The starting design is a 67-residue minibinder, with three helices and an acidic loop, set against a substrate-binding periplasmic protein from Psychromonas. All structures and binding effects described here are computed, not measured.

Target: MKIILLLPLLLSLSCQAEKVNLVTGDFPPFVGGHLENGGLAAEIIQHIFTAMGHQPEIVFRPWKRGFSATMNGQFLGTFPYSKNSEREKILYFSNVMYELQEYFFTKQDFNLNYQSEKDLTGLRICKPIGYNLFGLKKLAEKNVIKLARPKSMGHCFKMLESDRVELVMTNEIAGWKFIEDLFENRNNFKMLEKSFVKIGHYFIIPKTNAEGEKIIKKFNEVLSSLASSGEIKAIQDKHIK

Starting design: MRRRLSDDDLEFLRRLFEQLLRMYGDDPDAVFDAMKELLAFDDGDDDDDTLDVAAEFLDRYRRRRRR

Computed backbone of the complex, before any changes:
């Protein structure tokens, strides 16, 4: 009698702690299999799904393969992704987890007072093929700037070092990471003080998942709680110095 | 094509292209633009050239329509 009563209770507890398969890529310090707790964004995701009563399992894959696998239903969701109108048609988005600003990187001796779009007139600006342009496309179409689109961000910074472009656009963390990996003296470069645009980063679930909207709603409730308690900032401060 | 995608990746891209064709009223240029936005890099390193494959799907579609 006592053993039978305990068995249903134990099974109920087991069912509450279901595995959740998630996928991400490599983008230090936000995500990466070699990073502490998988990186800043992976740690946020881990805390949220654990607080929702799940056992999150985060797999690291090349970005496009992870996205494809998520759209095919192999993963519940993926992260981090920026929002755009085409993505919003087929994906549920969480509330913003964090924001990154897109800055212009240049050589230390380049003299530019960047305060508005017109100050970029005639400049050669580098952003690789396949990267989000975040408004640079409009400037190039209006002939305000000349856009250089090599195959990699590393190539953009090599072009900057060799004076083949005046500016490279990327976020603060990626930009300094590339400079430090490629060059001996980061002090030969600077980041302009004014950002070009601010970009939110999100957790996403395909709209083909019938539970996706409900999961995102609960995700957002927990995210809000962690933000209010200061845990999001604590995670950010641990990974970004 | 610079590198080989898995059969699952190719099938996903084919299905995505066809789904977008239905959404955009059989407008392959709009579909290609939509695929570029769906798959665009968000300032991380990427080891995958899926935009080259998406361009190949568009080119094959245009050749078939001209026949």
């Amino acid at each position: 009698m006592k053993i039978i009563l305990l068995l249903p209770l134990l099974l109920s507890l087991s069912c509450q702690a279901e595995k959740v398969n998630l996928v991400t890529g490599d983008f230090p310090p936000f995500v990466g299999g070699h990073l502490e707790n998988g990186g800043l964004a992976a740690e946020i995701i881990q805390h949220i799904f654990t607080a929702m009563g799940h056992q999150p399992e985060i797999v690291f894959r090349p970005w496009k393969r992870g996205f494809s696998a998520t759209m095919n239903g192999q993963f519940l969701g993926t992260f981090p992704y920026s929002k755009n109108s085409e993505r919003e048609k087929i994906l549920y988005f969480s509330n913003v987890m964090y924001e990154l600003q897109e800055y212009f990187f240049t050589k230390q001796d380049f003299n530019l007072n960047y305060q508005s779009e017109k100050d970029l007139t005639g400049l050669r600006i580098c952003k690789p093929i396949g990267y989000n342009l975040f408004g640079l496309k409009k400037l190039a179409e209006k002939n305000v700037i000349k856009l250089a689109r090599p195959k990699s961000m590393g190539h953009c910074f090599k072009m900057l070092e060799s004076d083949r472009v005046e500016l490279v656009m990327t976020n603060e963390i990626a930009g300094w990471k590339f400079i430090e990996d490629l060059f001996e003296n980061r002090n030969n470069f600077k980041m302009l003080e004014k950002s070009f645009v601010k970009i939110g980063h999100y957790f996403i679930i395909p709209k083909t998942n019938a539970e996706g909207e409900k999961i995102i709603k609960k995700f957002n409730e927990v995210l809000s709680s962690l933000a209010s308690s200061g845990e999001i900032k604590a995670i950010q401060d641990k990974h970004i110095k | 094509m610079r590198r080989r995608l898995s059969d699952d990746d190719l099938e996903f891209l084919r299905r995505l292209f066809e789904q977008l064709l239905r959404m955009y009223g059989d407008d392959p240029d709009a579909v290609f633009d939509a695929m570029k936005e769906l798959l665009a890099f968000d300032d991380g390193d990427d080891d995958d050239d899926t935009l080259d494959v998406a361009a190949e799907f568009l080119d094959r579609y245009r050749r078939r329509r001209r026949r």

The binder's first helix rests Phe12 on the target's Phe67, Ser68 and Met71. Its second helix ends in Leu38 and Leu39, which sit among the target's Lys64, Phe67, Glu86, Arg87 and Ile90. The following loop runs along the target's Gly130 to Asn132. Each variant mutates the binder and is compared with the parent sequence, the best so far.

What happens on changing phenylalanine 12 to aspartate? The variant is predicted to bind far more tightly and becomes the parent sequence. Asp12 gives up the ring's contacts with the target's Phe67 and Met71, touches Ser68 and Ala69, and hydrogen bonds to Asn72 and Gln74. The binder's Leu16 now packs against Ser68 and Met71, so a smaller residue may let the helix settle better.

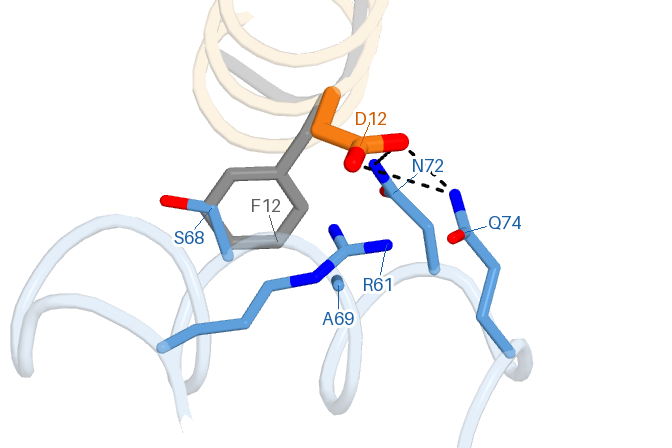
Phenylalanine 12 to aspartate near the target's Ser68, Asn72 and Gln74, with the old side chain gray, the new one orange and target residues blue. The close-ups each come from a single predicted structure, whose polar contacts are dashed; only those that persist from model to model count as bonds in the text.

What about aspartate 12 to serine with leucine 39 to serine? The predicted loss is large. Ser12 hydrogen bonds to the target's Ser68 and Asn72 but loses Gln74. Ser39 keeps the leucine's contact with Lys64 but not with Phe67. Uncovering that aromatic ring is plausibly costly, though the two effects cannot be separated.

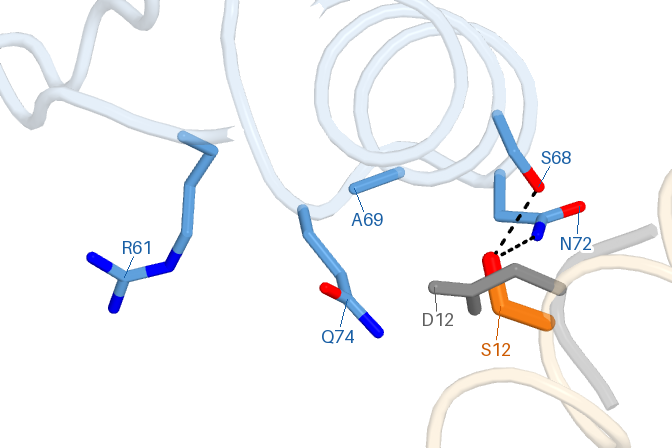
Aspartate 12 to serine, with the target's Ser68, Asn72 and Gln74.

How does the binder respond to leucine 38 to glycine, aspartate 46 to asparagine and leucine 51 to asparagine? It scores far below the parent sequence, and its pose shifts. Gly38 retains a backbone hydrogen bond to the target's Arg87 but loses all packing against Phe67, Glu86, Arg87 and Ile90. In the loop, Asn46 lets go of the target's Pro62 and Trp63, while Asn51, in the third helix, only grazes Lys64, where leucine packed. Any of these losses could contribute.

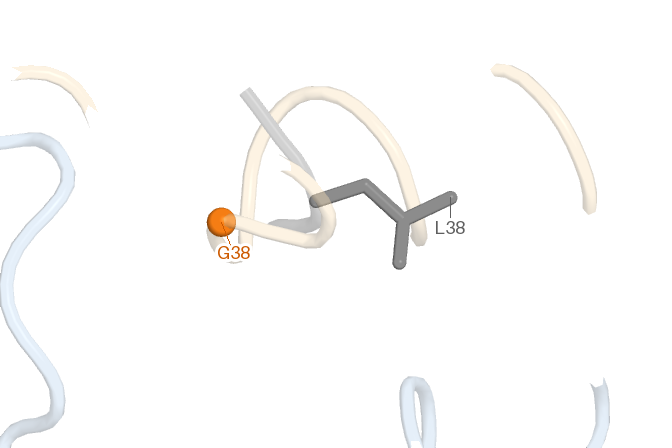
Leucine 38 to glycine, with no target residue near enough to draw.

What does aspartate 45 to proline do in the acidic loop? It is predicted to be harmful. The aspartate only brushed the target, around Tyr131 and Lys151, whereas proline rests against Asp26. The binder's neighboring Asp43 loses a hydrogen bond to Asn171 and finds other partners, and Asp46 leaves Pro62. Proline's rigid backbone may reshape the loop unfavorably.

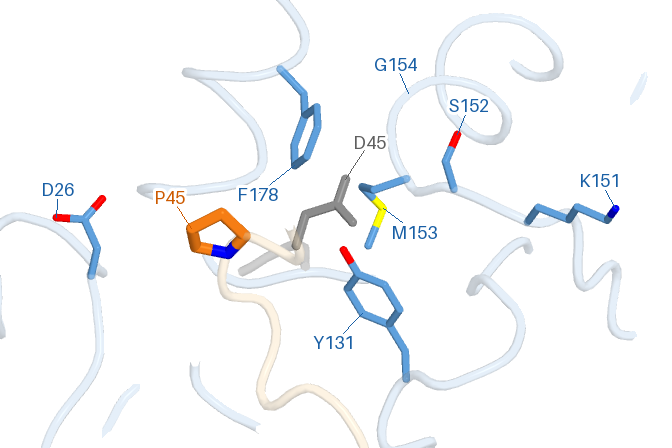
Aspartate 45 to proline, near the target's Asp26, Tyr131 and Lys151.

Suppose we change aspartate 12 to alanine and phenylalanine 41 to alanine? This variant ranks higher, and both mutations are carried forward. Ala12 sits against the target's Ser68 and Asn72 without the aspartate's hydrogen bonds. Ala41 still touches Tyr131 and keeps the backbone hydrogen bonds to Gly130 and Asn132, which need no aromatic ring. Elsewhere, the binder's Asp45 gains a salt bridge to the target's Lys64, and Tyr24 a hydrogen bond to Lys89. Neither mutation can be credited alone.

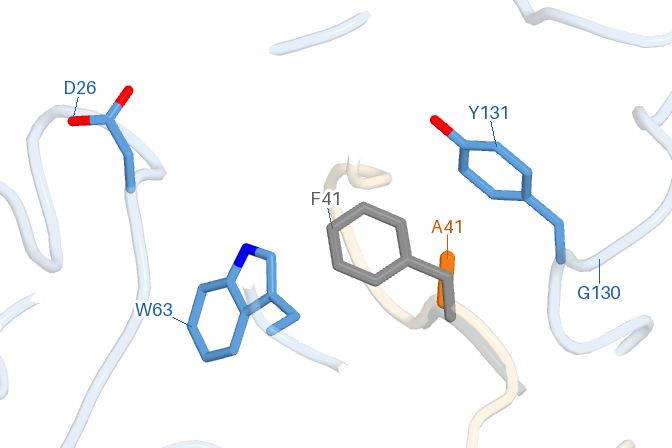
Phenylalanine 41 to alanine, beside the target's Gly130 and Tyr131.

And aspartate 45 to valine? Binding is predicted to weaken. In this parent sequence, Asp45 pairs with the target's Lys64 and meets Tyr131 through packing and a backbone hydrogen bond. Valine cannot form the salt bridge and makes only glancing contacts. Together with the proline result, this suggests that the loop prefers a polar, charged residue here.

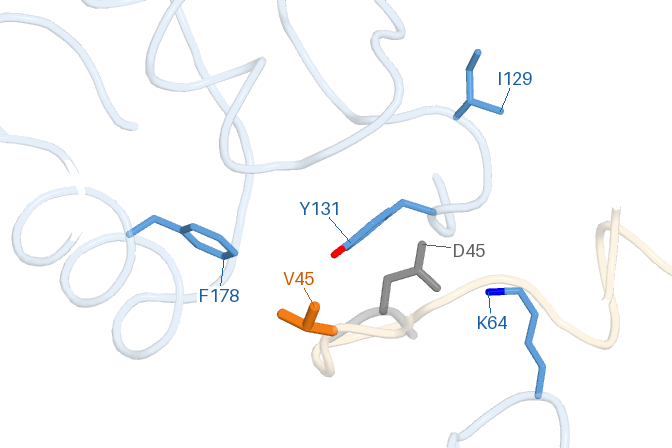
Aspartate 45 to valine, with the target's Lys64, Tyr131 and Phe178.

What follows from aspartate 9 to glutamate, arginine 15 to alanine and the binder's arginine 65 to histidine? The result is a predicted gain, and all three enter the parent sequence. In the first helix, Glu9 preserves the packing and salt bridge with the target's Arg65, and position 15 hardly reaches Asn72 before or after. The binder's own position 65, in the third helix, has no stable target contact either way. The contacts do not explain this gain.

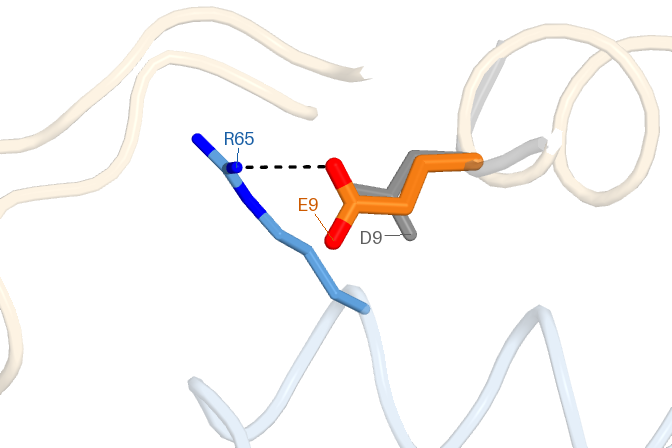
Aspartate 9 to glutamate, beside the target's Arg65.

How do alanine 15 to asparagine and leucine 38 to isoleucine fare together? They score below the parent sequence. Asn15 remains at the fringe of the target's Asn72, and Ile38 keeps the leucine's partners. The pose shifts, however, and the binder's Arg4, Leu5 and Glu9 lose contacts with the target's Arg65. Either mutation might be responsible.

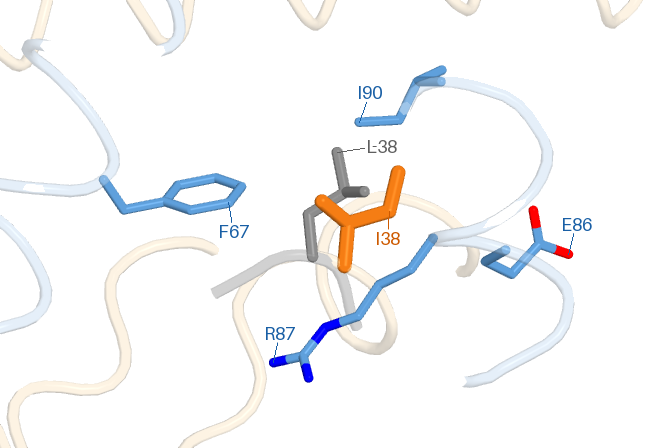
Leucine 38 to isoleucine, among the target's Phe67, Glu86, Arg87 and Ile90.

What, then, of leucine 38 to isoleucine alone? It too is predicted to bind more weakly. Ile38 still touches the target's Phe67, Glu86, Arg87 and Ile90, and only the packing of the binder's Glu37 against Asn84 disappears. Shape is a likely explanation: isoleucine branches next to the backbone, which may suit this helix end and its pocket less well.

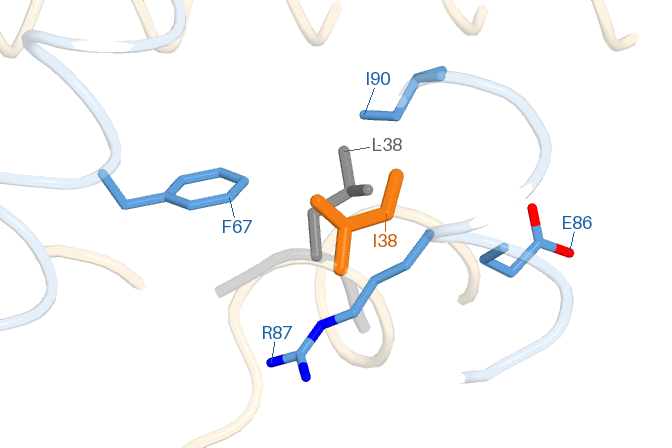
Leucine 38 to isoleucine, with the target's Phe67, Arg87 and Ile90.

What difference does alanine 40 to valine make? It is predicted to be harmless but no help, so alanine stays. This loop residue keeps its backbone hydrogen bond to the target's Arg87 and its packing against Asn132, and now reaches Tyr131. That addition may be offset as the binder's Ala34 loses contact with Glu86, and Glu37 its packing against Asn84.

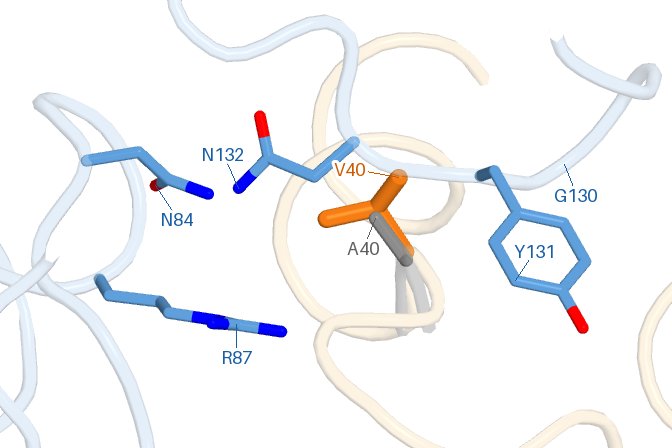
Alanine 40 to valine, near the target's Arg87, Tyr131 and Asn132.

Where do arginine 3 to glutamate, alanine 12 to aspartate and leucine 38 to isoleucine leave the design? It ranks far lower. Glu3, near the binder's N-terminus, removes a like-charge encounter with the target's Arg65, and Asp12 regains hydrogen bonds to Asn72 and Gln74. Ile38, however, no longer packs against Arg87. Isoleucine probably contributes, given its predicted loss alone, but the contacts leave the size of this drop unexplained.

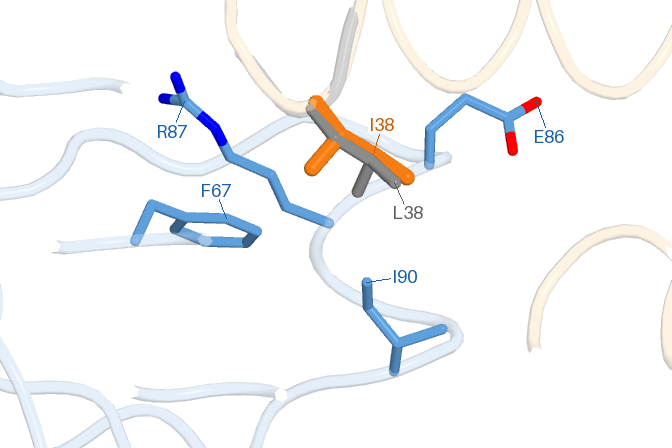
Leucine 38 to isoleucine, beside the target's Phe67, Glu86 and Arg87.

What if arginine 3 to glutamate comes with leucine 39 to phenylalanine? The variant scores level with the parent sequence and is not kept. Glu3 preserves the backbone hydrogen bond to the target's Arg65, and Phe39 covers Lys64 and Phe67 as leucine did. Position 39 seems to accept either large hydrophobic residue, and relieving the repulsion at position 3 brings no evident benefit in this pairing.

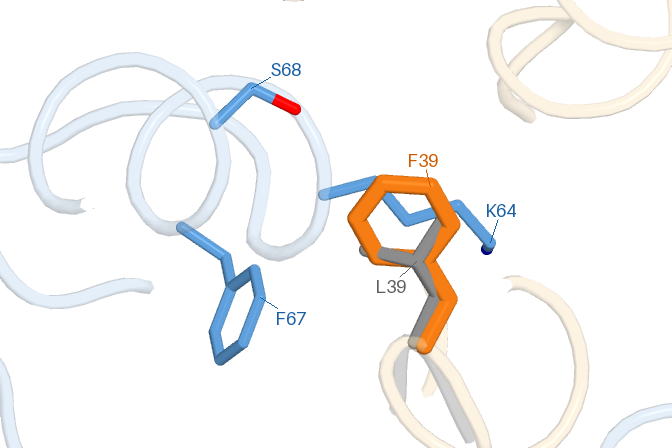
Leucine 39 to phenylalanine, with the target's Lys64, Phe67 and Ser68.

How much does aspartate 43 to glycine matter? Predicted binding is about unchanged, and aspartate is retained. Asp43 packed against the target's Phe27 and His201 and hydrogen bonded to the histidine, but also lay near the negative Glu102. Glycine only skims the surface. Losing favorable contacts and a repulsion together may roughly cancel out.

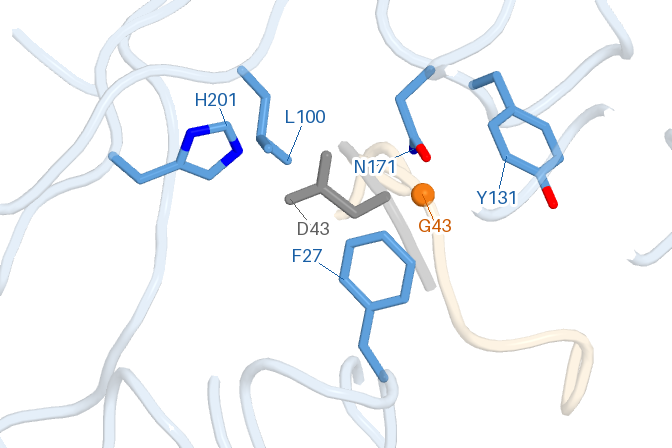
Aspartate 43 to glycine, near the target's Phe27, Asn171 and His201.

What comes of alanine 12 to aspartate with leucine 39 to phenylalanine? The pair is predicted to be neutral, so the parent sequence stands. Asp12 trades alanine's packing for hydrogen bonds to the target's Asn72 and Gln74, while Phe39 again meets Lys64 and Phe67. The binder's Leu16 gains contact with Ser68, but Glu9 loses its salt bridge to the target's Arg65. Since alanine and aspartate both serve at position 12, small size may matter more than hydrogen bonding.

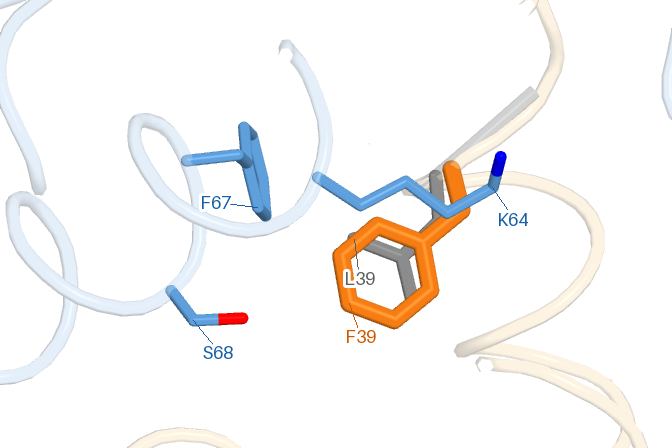
Leucine 39 to phenylalanine, beside the target's Lys64 and Phe67.

How about arginine 4 to leucine, glutamate 37 to aspartate and aspartate 42 to phenylalanine? The variant scores far below the parent sequence and cannot be placed reliably on the target, so its contacts are unknown. Previously, Arg4 made a backbone hydrogen bond to the target's Arg65, and Glu37 lay against Asn84 and Glu86. Asp42 hydrogen bonded to Ser82 and Asn132 and formed a salt bridge with Arg87. Phenylalanine cannot supply that polar network, making it the likeliest cause, though it was not tried alone.

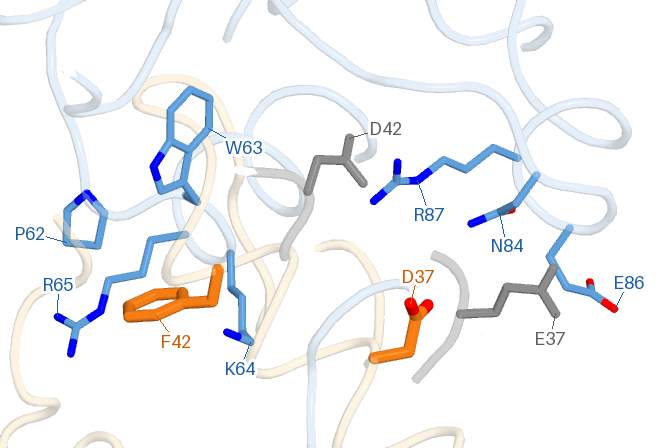
Aspartate 42 to phenylalanine and glutamate 37 to aspartate, overlaid on the earlier pose, with the target's Asn84, Glu86 and Arg87.

The best design overall differs from the start by Glu9, Ala12, Ala15, Ala41 and His65. It ranks far higher than the start, with a confidently predicted interface.

Final design: MRRRLSDDELEALRALFEQLLRMYGDDPDAVFDAMKELLAADDGDDDDDTLDVAAEFLDRYRRRHRR

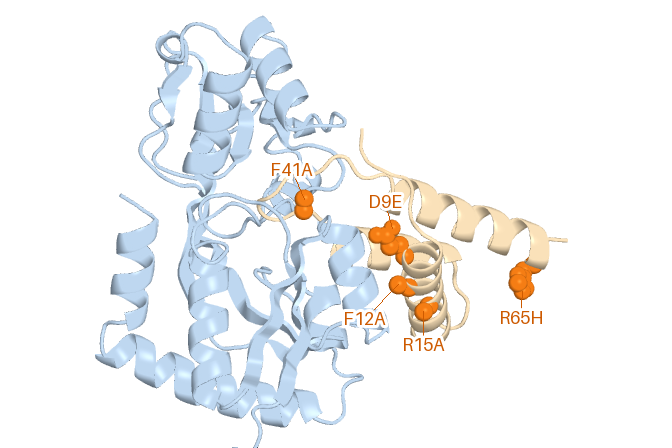
The final complex, target in pale blue and binder in pale orange, with side chains that differ from the start as orange spheres.

So what does this target want from a binder? The predictions favor leucine at binder position 38, against the target's Phe67, Arg87 and Ile90, and a large hydrophobic residue at 39, over Lys64 and Phe67. They favor a small residue at 12, with Leu16 packing against the target's Phe67 and Met71, and the better designs keep an acid at 9 facing the target's Arg65.

In the binder's loop, positions 40 and 41 hydrogen bond through their backbones, so alanine suffices. Aspartate is favored at 45 and probably at 42, beside the target's Ser82 and Arg87, while 43 tolerates glycine. The predictions argue against phenylalanine at 12, isoleucine at 38, and proline or valine at 45. Less certainly, because these came with other mutations, they also discourage glycine at 38, serine at 39 and phenylalanine at 42.